Nanobody design against a Rhodospirillales HPt domain

The target is an HPt (histidine phosphotransfer) domain-containing protein from Rhodospirillales, possibly represented here by just one domain.

Target sequence: MPQPPPSPSEPPPANATPCDREILDMEPMLRNFGGPGPTVTMLYALFLENADELSRVLNERLALGDLDGVRLAAHSAAGAARTAGAGRVADLFGSVEEAALRGDAAVMRRDAAALDRALADVKILIARI

Starting nanobody (VHH): QVQLQESGGGLVQAGGSLRLSCAASGRRLDLLFMAWFRQTPGKEREFVAAILIITGRTLYADSVKGRLTISRGNAKNTVSLQMNVLKPDDTAVYYCAALAASPRGAEIYWGQGTQVTVSS

Predicted structure:
């Protein structure tokens, strides 16, 4: 098993408030890589590109009325967001997935529309590290 | 739980090529991305390359662009790292990583690593 990098003694990440942690909880990523650095930056960039692409796909499927396409994109994106520590984004994708399963167009559209702001909030927090 | 098995490491002369492979196994694999990292003694683990499972998009560290290529393997949940024009500075333990969904969100999983040694 590879040895994790040394964990330097450092202050808490920039997102120390409870609200910030609901937007992006950085603790697991920083723990796995011993703090901020190029590796963590690249992994967050990968997450953001993945989430942006799946949000775009989700909105395309929604515009076409393709509920199964909306469900699949939302399911994948919710898992990715949860892993990255982006709890609000994960909750929104999860809500869209559930709404697509039950055919609830109002919730599906409301929460899909909220994704752009939620992702922007994550990007702001990532930029502070 | 996801398990990762790397293969394909070894000794190669500078200028040569090597192909690494990583296979993910486990129940209900919902992989988000797979990636390669490398580590030399005394240094932190360095990102090498990643591939987004759903979209197929790839990302590379600047130090390896044009020489190393990540791709999907022939088997499901398998990725390869084609390594060309190898330099002694590429000597490292190469680790496969995968981000997969879990009940608490998702987890990062690591393989045990495979040694790549590039001799001059």
């Amino acid at each position: 098993m590879p040895q994790p990098p040394p964990s330097p003694s450092e202050p808490p990440p920039a997102n120390a408030t409870p609200c910030d942690r609901e937007i992006l909880d950085m603790e697991p990523m920083l723990r796995n890589f011993g703090g901020p650095g190029p590796t963590v930056t690249m992994l967050y960039a990968l997450f953001l590109e993945n989430a942006d692409e799946l949000s775009r796909v989700l909105n395309e499927r929604l515009a076409l009325g393709d509920l199964d396409g909306v469900r699949l994109a939302a399911h994948s994106a919710a898992g990715a967001a949860r892993t990255a520590g982006a709890g609000r984004v994960a909750d929104l994708f999860g809500s869209v997935e559930e709404a697509a399963l039950r055919g609830d167009a109002a919730v599906m559209r409301r929460d899909a529309a909220a994704l752009d702001r939620a992702l922007a909030d994550v990007k702001i927090l990532i930029a502070r590290i | 739980q996801v398990q990762l098995q790397e293969s394909g490491g070894g000794l190669v002369q500078a200028g040569g090529s090597l192909r690494l492979s990583c296979a993910a196994s486990g129940r209900r694999l919902d992989l988000l991305f797979m990636a390669w990292f490398r580590q030399t003694p005394g240094k932190e683990r360095e990102f090498v390359a990643a591939i987004l499972i759903i979209t197929g998009r790839t990302l590379y560290a600047d130090s390896v662009k044009g020489r190393l290529t990540i791709s999907r393997g022939n088997a499901k949940n398998t990725v390869s790292l084609q390594m060309n024009v190898l330099k002694p500075d590429d000597t490292a333990v190469y680790y496969c990583a995968a981000l997969a969904a879990s009940p608490r969100g998702a987890e990062i999983y690591w393989g045990q690593g495979t040694q790549v040694t590039v001799s001059s």

The site is almost entirely helical. It combines a hydrophobic surface (target F33, M42, L43, L46, F47 and L54), a polar patch (E49, N50 and E53) and a stretch of mostly small residues from H75 to T83. Numbering is sequential along each chain and follows no antibody scheme.

All structures and binding outcomes here come from a prediction model, and none is measured. Each round edits the running best and is compared with it.

Round 1. Together, L29F in CDR1, L52N in CDR2 and I108Y in CDR3 rank far higher than the starting design. Binder L52 lies against target L46 and N50, whereas asparagine meets E49 and hydrogen-bonds to N50, a plausible match for the polar patch. Residue 108 moves from target F33 to T83, and residue 29 has no stable contact before or after. The pose shifts, letting the binder's L32 backbone bond to N50 and its I54 and A101 reach target E53 and S76. No edit can be credited alone, and all three enter the running best.

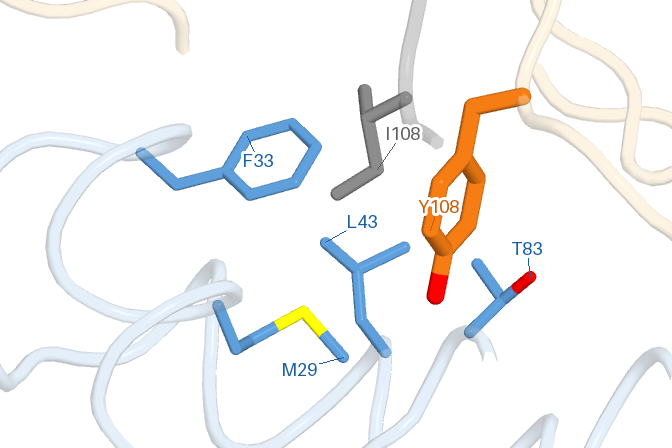
I108Y, with the old side chain in gray, the new one in orange, and target M29, F33, L43 and T83 in blue. Each close-up shows one of several predicted models, with close polar atoms joined by dashes; a bond that most other predictions lack is treated as absent in the text.

Round 2. A101D in CDR3 is predicted to be highly damaging. Aspartate keeps the alanine's contact with target S76 and adds a hydrogen bond to it. That bond may not repay the cost of stripping water from a charged group so close to the helix. Alanine stays.

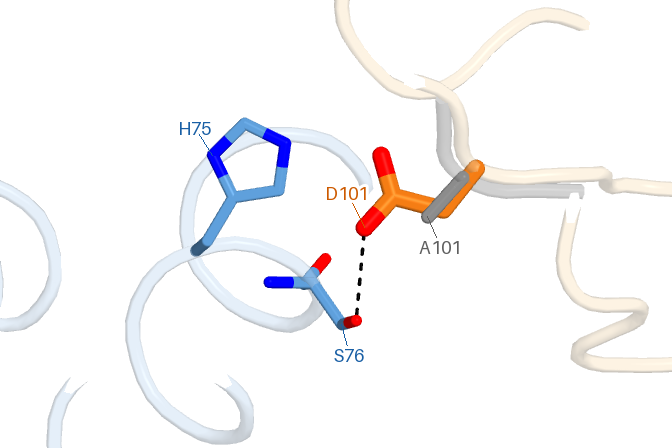
A101D beside target H75 and S76.

Round 3. With T55R in CDR2, the design ranks far lower. Threonine rests against target E53. Arginine adds a salt bridge to that residue but also comes near the like-charged target R56, and the binder's L32 backbone loses its bond to N50. Repulsion and extra bulk probably outweigh the new ion pair, and the edit is dropped.

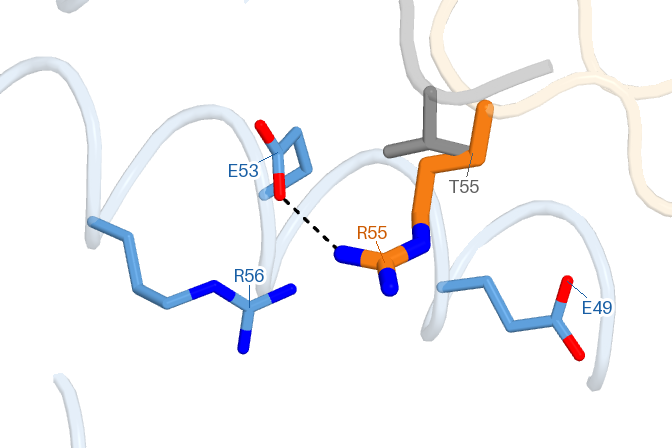
T55R with target E49, E53 and R56.

Round 4. The CDR3 edit L99E underperforms in silico. Both side chains touch target A80, whose methyl group suits leucine but offers nothing to a carboxylate. An unpaired charge on a nonpolar surface is the likely cost, so leucine is kept.

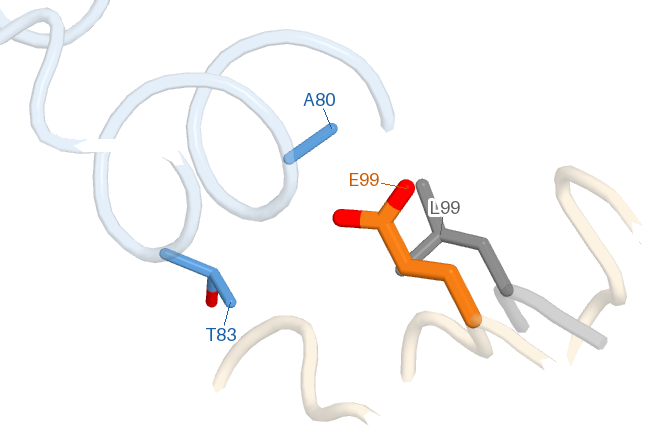
L99E near target A80 and T83.

Round 5. P103F, also in CDR3, ranks lower and is set aside. Proline and phenylalanine each only graze target H75, so the contacts do not explain the drop. Proline may help hold the loop's shape.

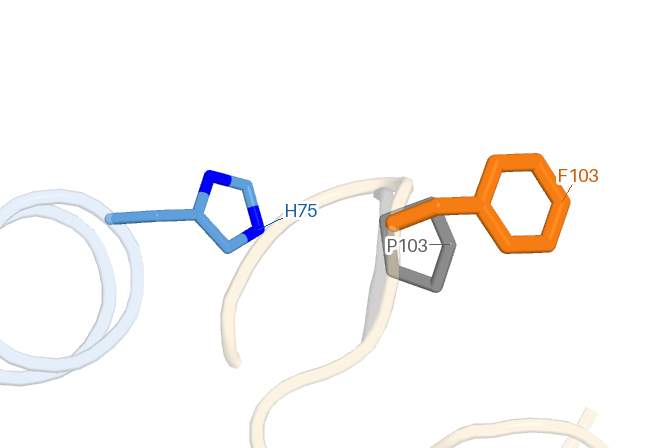
P103F next to target H75.

Round 6. The CDR2 combination A50H, R57K and L59M underperforms by a wide margin in silico. Histidine puts a bulkier, more polar group against target L46. Lysine preserves the arginine's salt bridge to E49 and also touches E53, while methionine keeps the leucine's contact with L46 but loses M42. The pose shifts, breaking the L32 backbone bond to target N50 and parting binder I54 from E53 and binder A101 from S76. Crowding over L46 is one possible cause. None of the edits is kept.

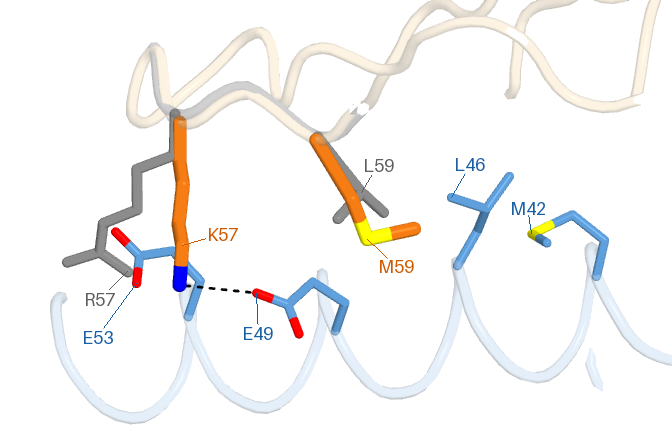
R57K and L59M with target M42, L46, E49 and E53, the old binder overlaid on the new pose.

Round 7. On its own, L59G is predicted to do severe damage. The CDR2 leucine covers target M42 and L46, while glycine scarcely reaches M42. The binder shifts, its F33 leaves L46, and the backbone bond to N50 disappears. Leucine seems to supply hydrophobic cover that helps set the pose, and it is retained.

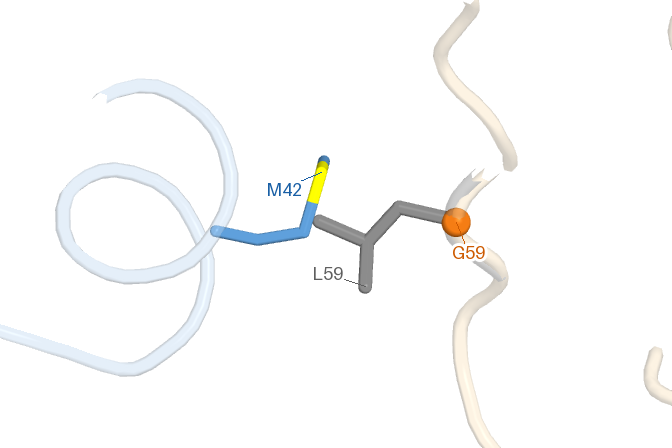
L59G near target M42, with the old binder superimposed on the new pose.

Round 8. L32W, R57H and Y108E, one in each CDR, rank far below the running best. Tryptophan lies against target F47 and A80, but its backbone no longer bonds to N50. Histidine gives up the salt bridge and only brushes L46 and E49, and residue 108 trades target T83 for N32. The pose shifts and binder S102 loses its backbone bond to H75. The new aromatic contacts apparently cannot offset these losses, though the edits cannot be separated. All are discarded.

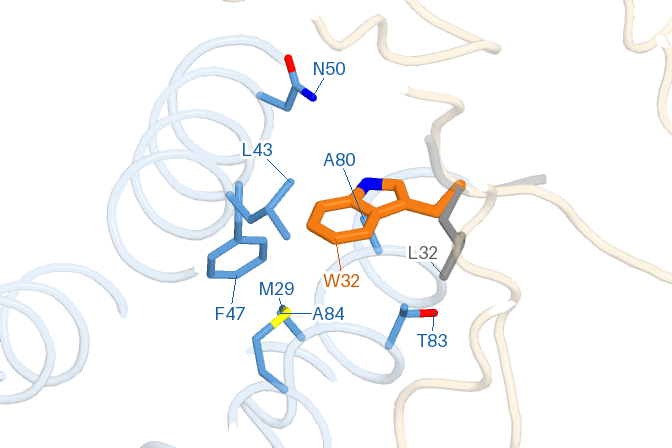
L32W among target M29, L43, F47, N50, A80, T83 and A84, with the old binder overlaid on the new pose.

Round 9. A50T in CDR2 ranks far lower. Threonine touches target L46 just as alanine does, but binder L59 loses its own contact with L46. The branched, polar side chain probably fits poorly in this tight hydrophobic spot, a reading consistent with the histidine in round 6. Alanine remains.

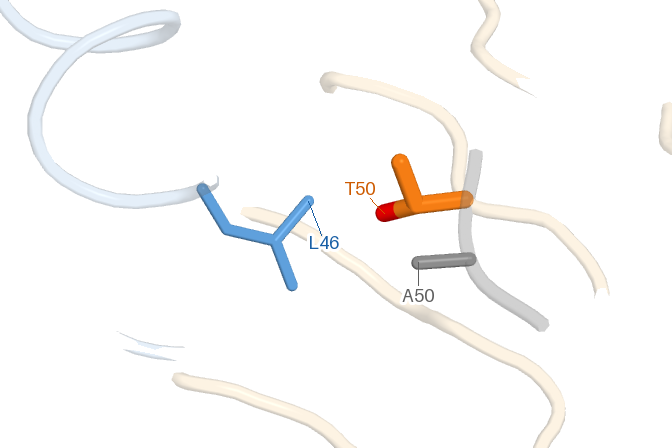
A50T against target L46.

Round 10. The prediction for I54Y in CDR2 is strongly damaging. Isoleucine touches both E53 and L54 of the target, whereas tyrosine reaches only the leucine. A long, flat ring seems to fit here less well than a compact aliphatic group, and the edit is not adopted.

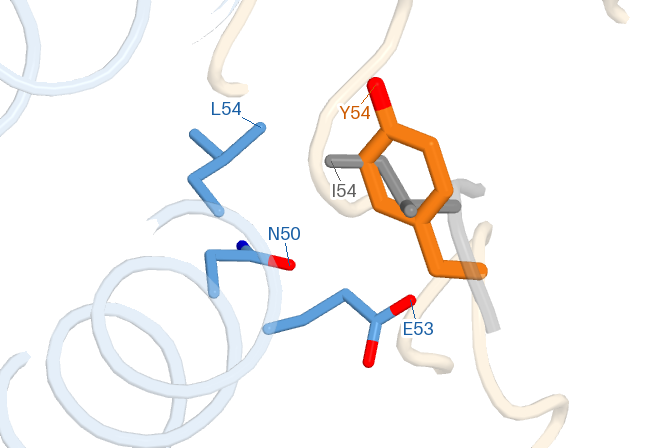
I54Y with target N50, E53 and L54.

Round 11. Combining L59M in CDR2 with S102K and Y108L in CDR3 underperforms heavily in silico. Methionine only skims target M42 and L46, which leucine covers. Residue 102 loses its backbone bond to H75, and residue 108 moves from target T83 to L43. Binder N52 also loses its bond to N50, and binder I54 leaves E53. The loosening spans both loops and cannot be assigned to one edit. The running best is unchanged.

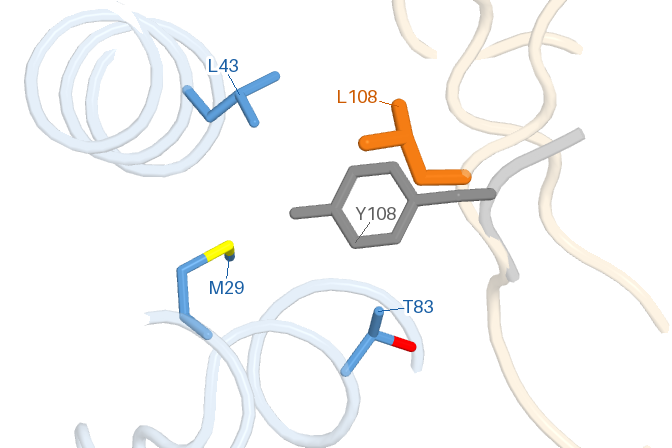
Y108L with target M29, L43 and T83.

Round 12. R104D in CDR3 is predicted to be advantageous and joins the running best. Neither arginine nor aspartate makes a lasting contact with the target, so the contacts leave the gain unexplained. An effect on loop conformation or long-range electrostatics is possible.

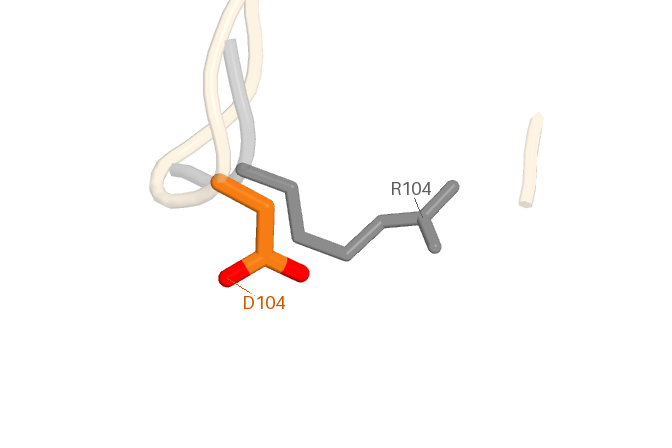
R104D, with no target residue near enough to be drawn.

Round 13. T55R and R57S in CDR2, with P103G in CDR3, rank much lower. Arginine 55 makes only glancing contact with target E49 and E53, giving up the threonine's closer fit to E53. Serine replaces the salt bridge to E49 with a hydrogen bond, and glycine, like proline, hardly meets H75. The L32 backbone bond to N50 is lost, as in round 3, which makes T55R a likely contributor. The set is dropped.

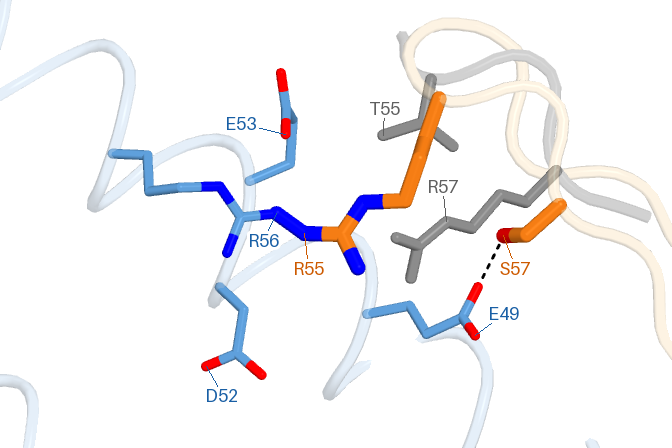
T55R and R57S with target E49, D52, E53 and R56.

Round 14. A design carrying L32P, I54E and Y108F underperforms greatly in silico. Proline, which has no backbone NH, touches target A80 and T83 and lacks the bond to N50. Glutamate leaves target E53 and L54 to hydrogen-bond with S76, perhaps pushed away by the acidic patch. Phenylalanine keeps target F33, loses T83 and adds M29, N32 and L43. The pose shifts, however, pulling binder A50, T55 and A101 off their partners. These edits are not carried forward.

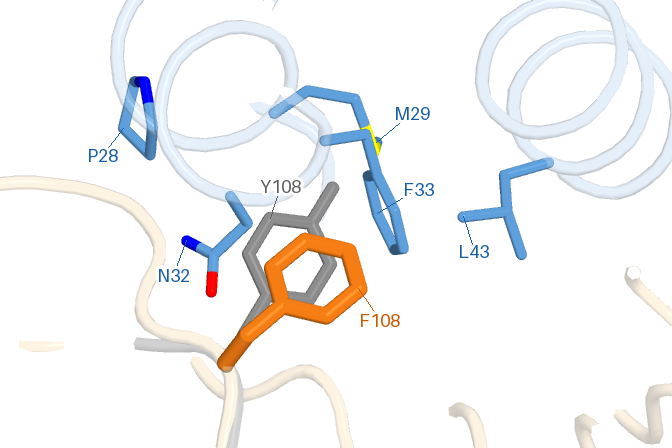
Y108F with target P28, M29, N32, F33 and L43, the old binder superimposed on the new pose.

Round 15. I54L, R57T and Y108L together outperform the running best in silico and are kept. Leucine 54 preserves the contacts with target E53 and L54. Threonine stays against E49, with a hydrogen bond in place of the salt bridge. Leucine 108 gives up target F33 and T83 and finds no stable partner. Meanwhile binder F33 gains target F47, and binder F37 gains target F33 and L43. Closer seating on the hydrophobic surface may explain the gain, but no edit is isolated, and Y108L also belongs to the far lower-ranked set in round 11.

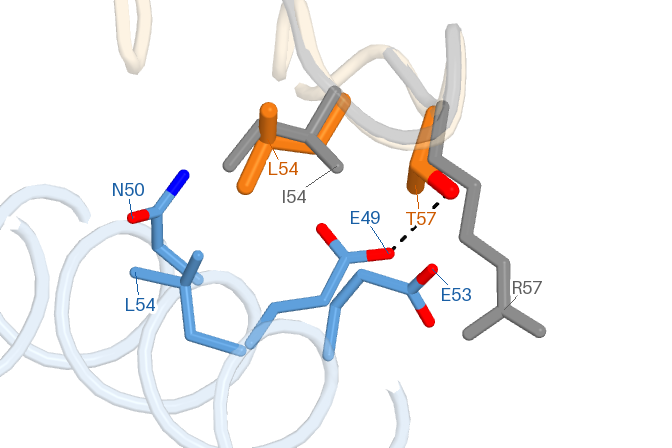
I54L and R57T with target E49, N50, E53 and L54.

The round 15 design is the overall best. It carries L29F, L52N, I54L, R57T, R104D and I108L, ranks far higher than the start, and has a confidently predicted interface.

Final sequence: QVQLQESGGGLVQAGGSLRLSCAASGRRFDLLFMAWFRQTPGKEREFVAAINILTGTTLYADSVKGRLTISRGNAKNTVSLQMNVLKPDDTAVYYCAALAASPDGAELYWGQGTQVTVSS

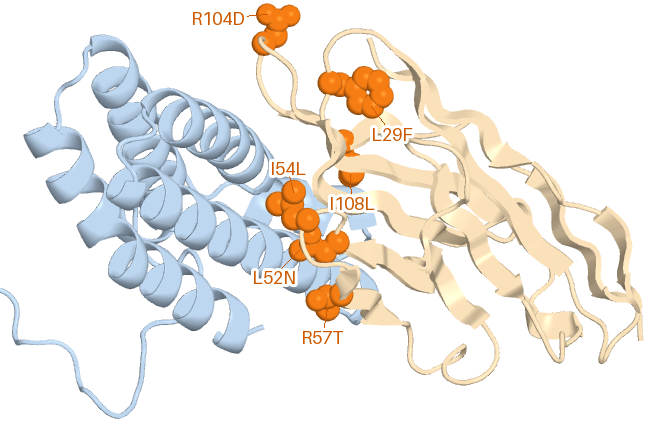
The final complex, with the target in pale blue, the binder in pale orange and side chains that differ from the start as orange spheres.

The predictions favor a binder that covers the target's hydrophobic surface closely. Binder F33, a small A50 and L59 share target L46, while binder L99 meets target F47 and A80. Framework aromatics F37, F47 and W110 cover target F33, T39, M42 and L43.

At the polar patch, the favored side chains are compact and neutral. Binder N52, T55 and T57 hydrogen-bond to target E49, so a salt bridge there appears unnecessary. Binder N52 and the L32 backbone bond to N50, and an aliphatic residue at 54 spans target E53 and L54. Along the H75 to T83 stretch, the predictions favor alanine at binder 101 and proline at 103, with backbone bonds from S102, P103 and A106. Aspartate is preferred to arginine at 104 for reasons the contacts do not show, and 108 needs no stable contact.

The models disfavor acidic side chains at binder 99 and 101, arginine at 55, tyrosine at 54, threonine at 50 and glycine at 59. An added hydrogen bond or salt bridge is no guarantee of better predicted binding, particularly when it comes with the loss of the backbone bond to target N50.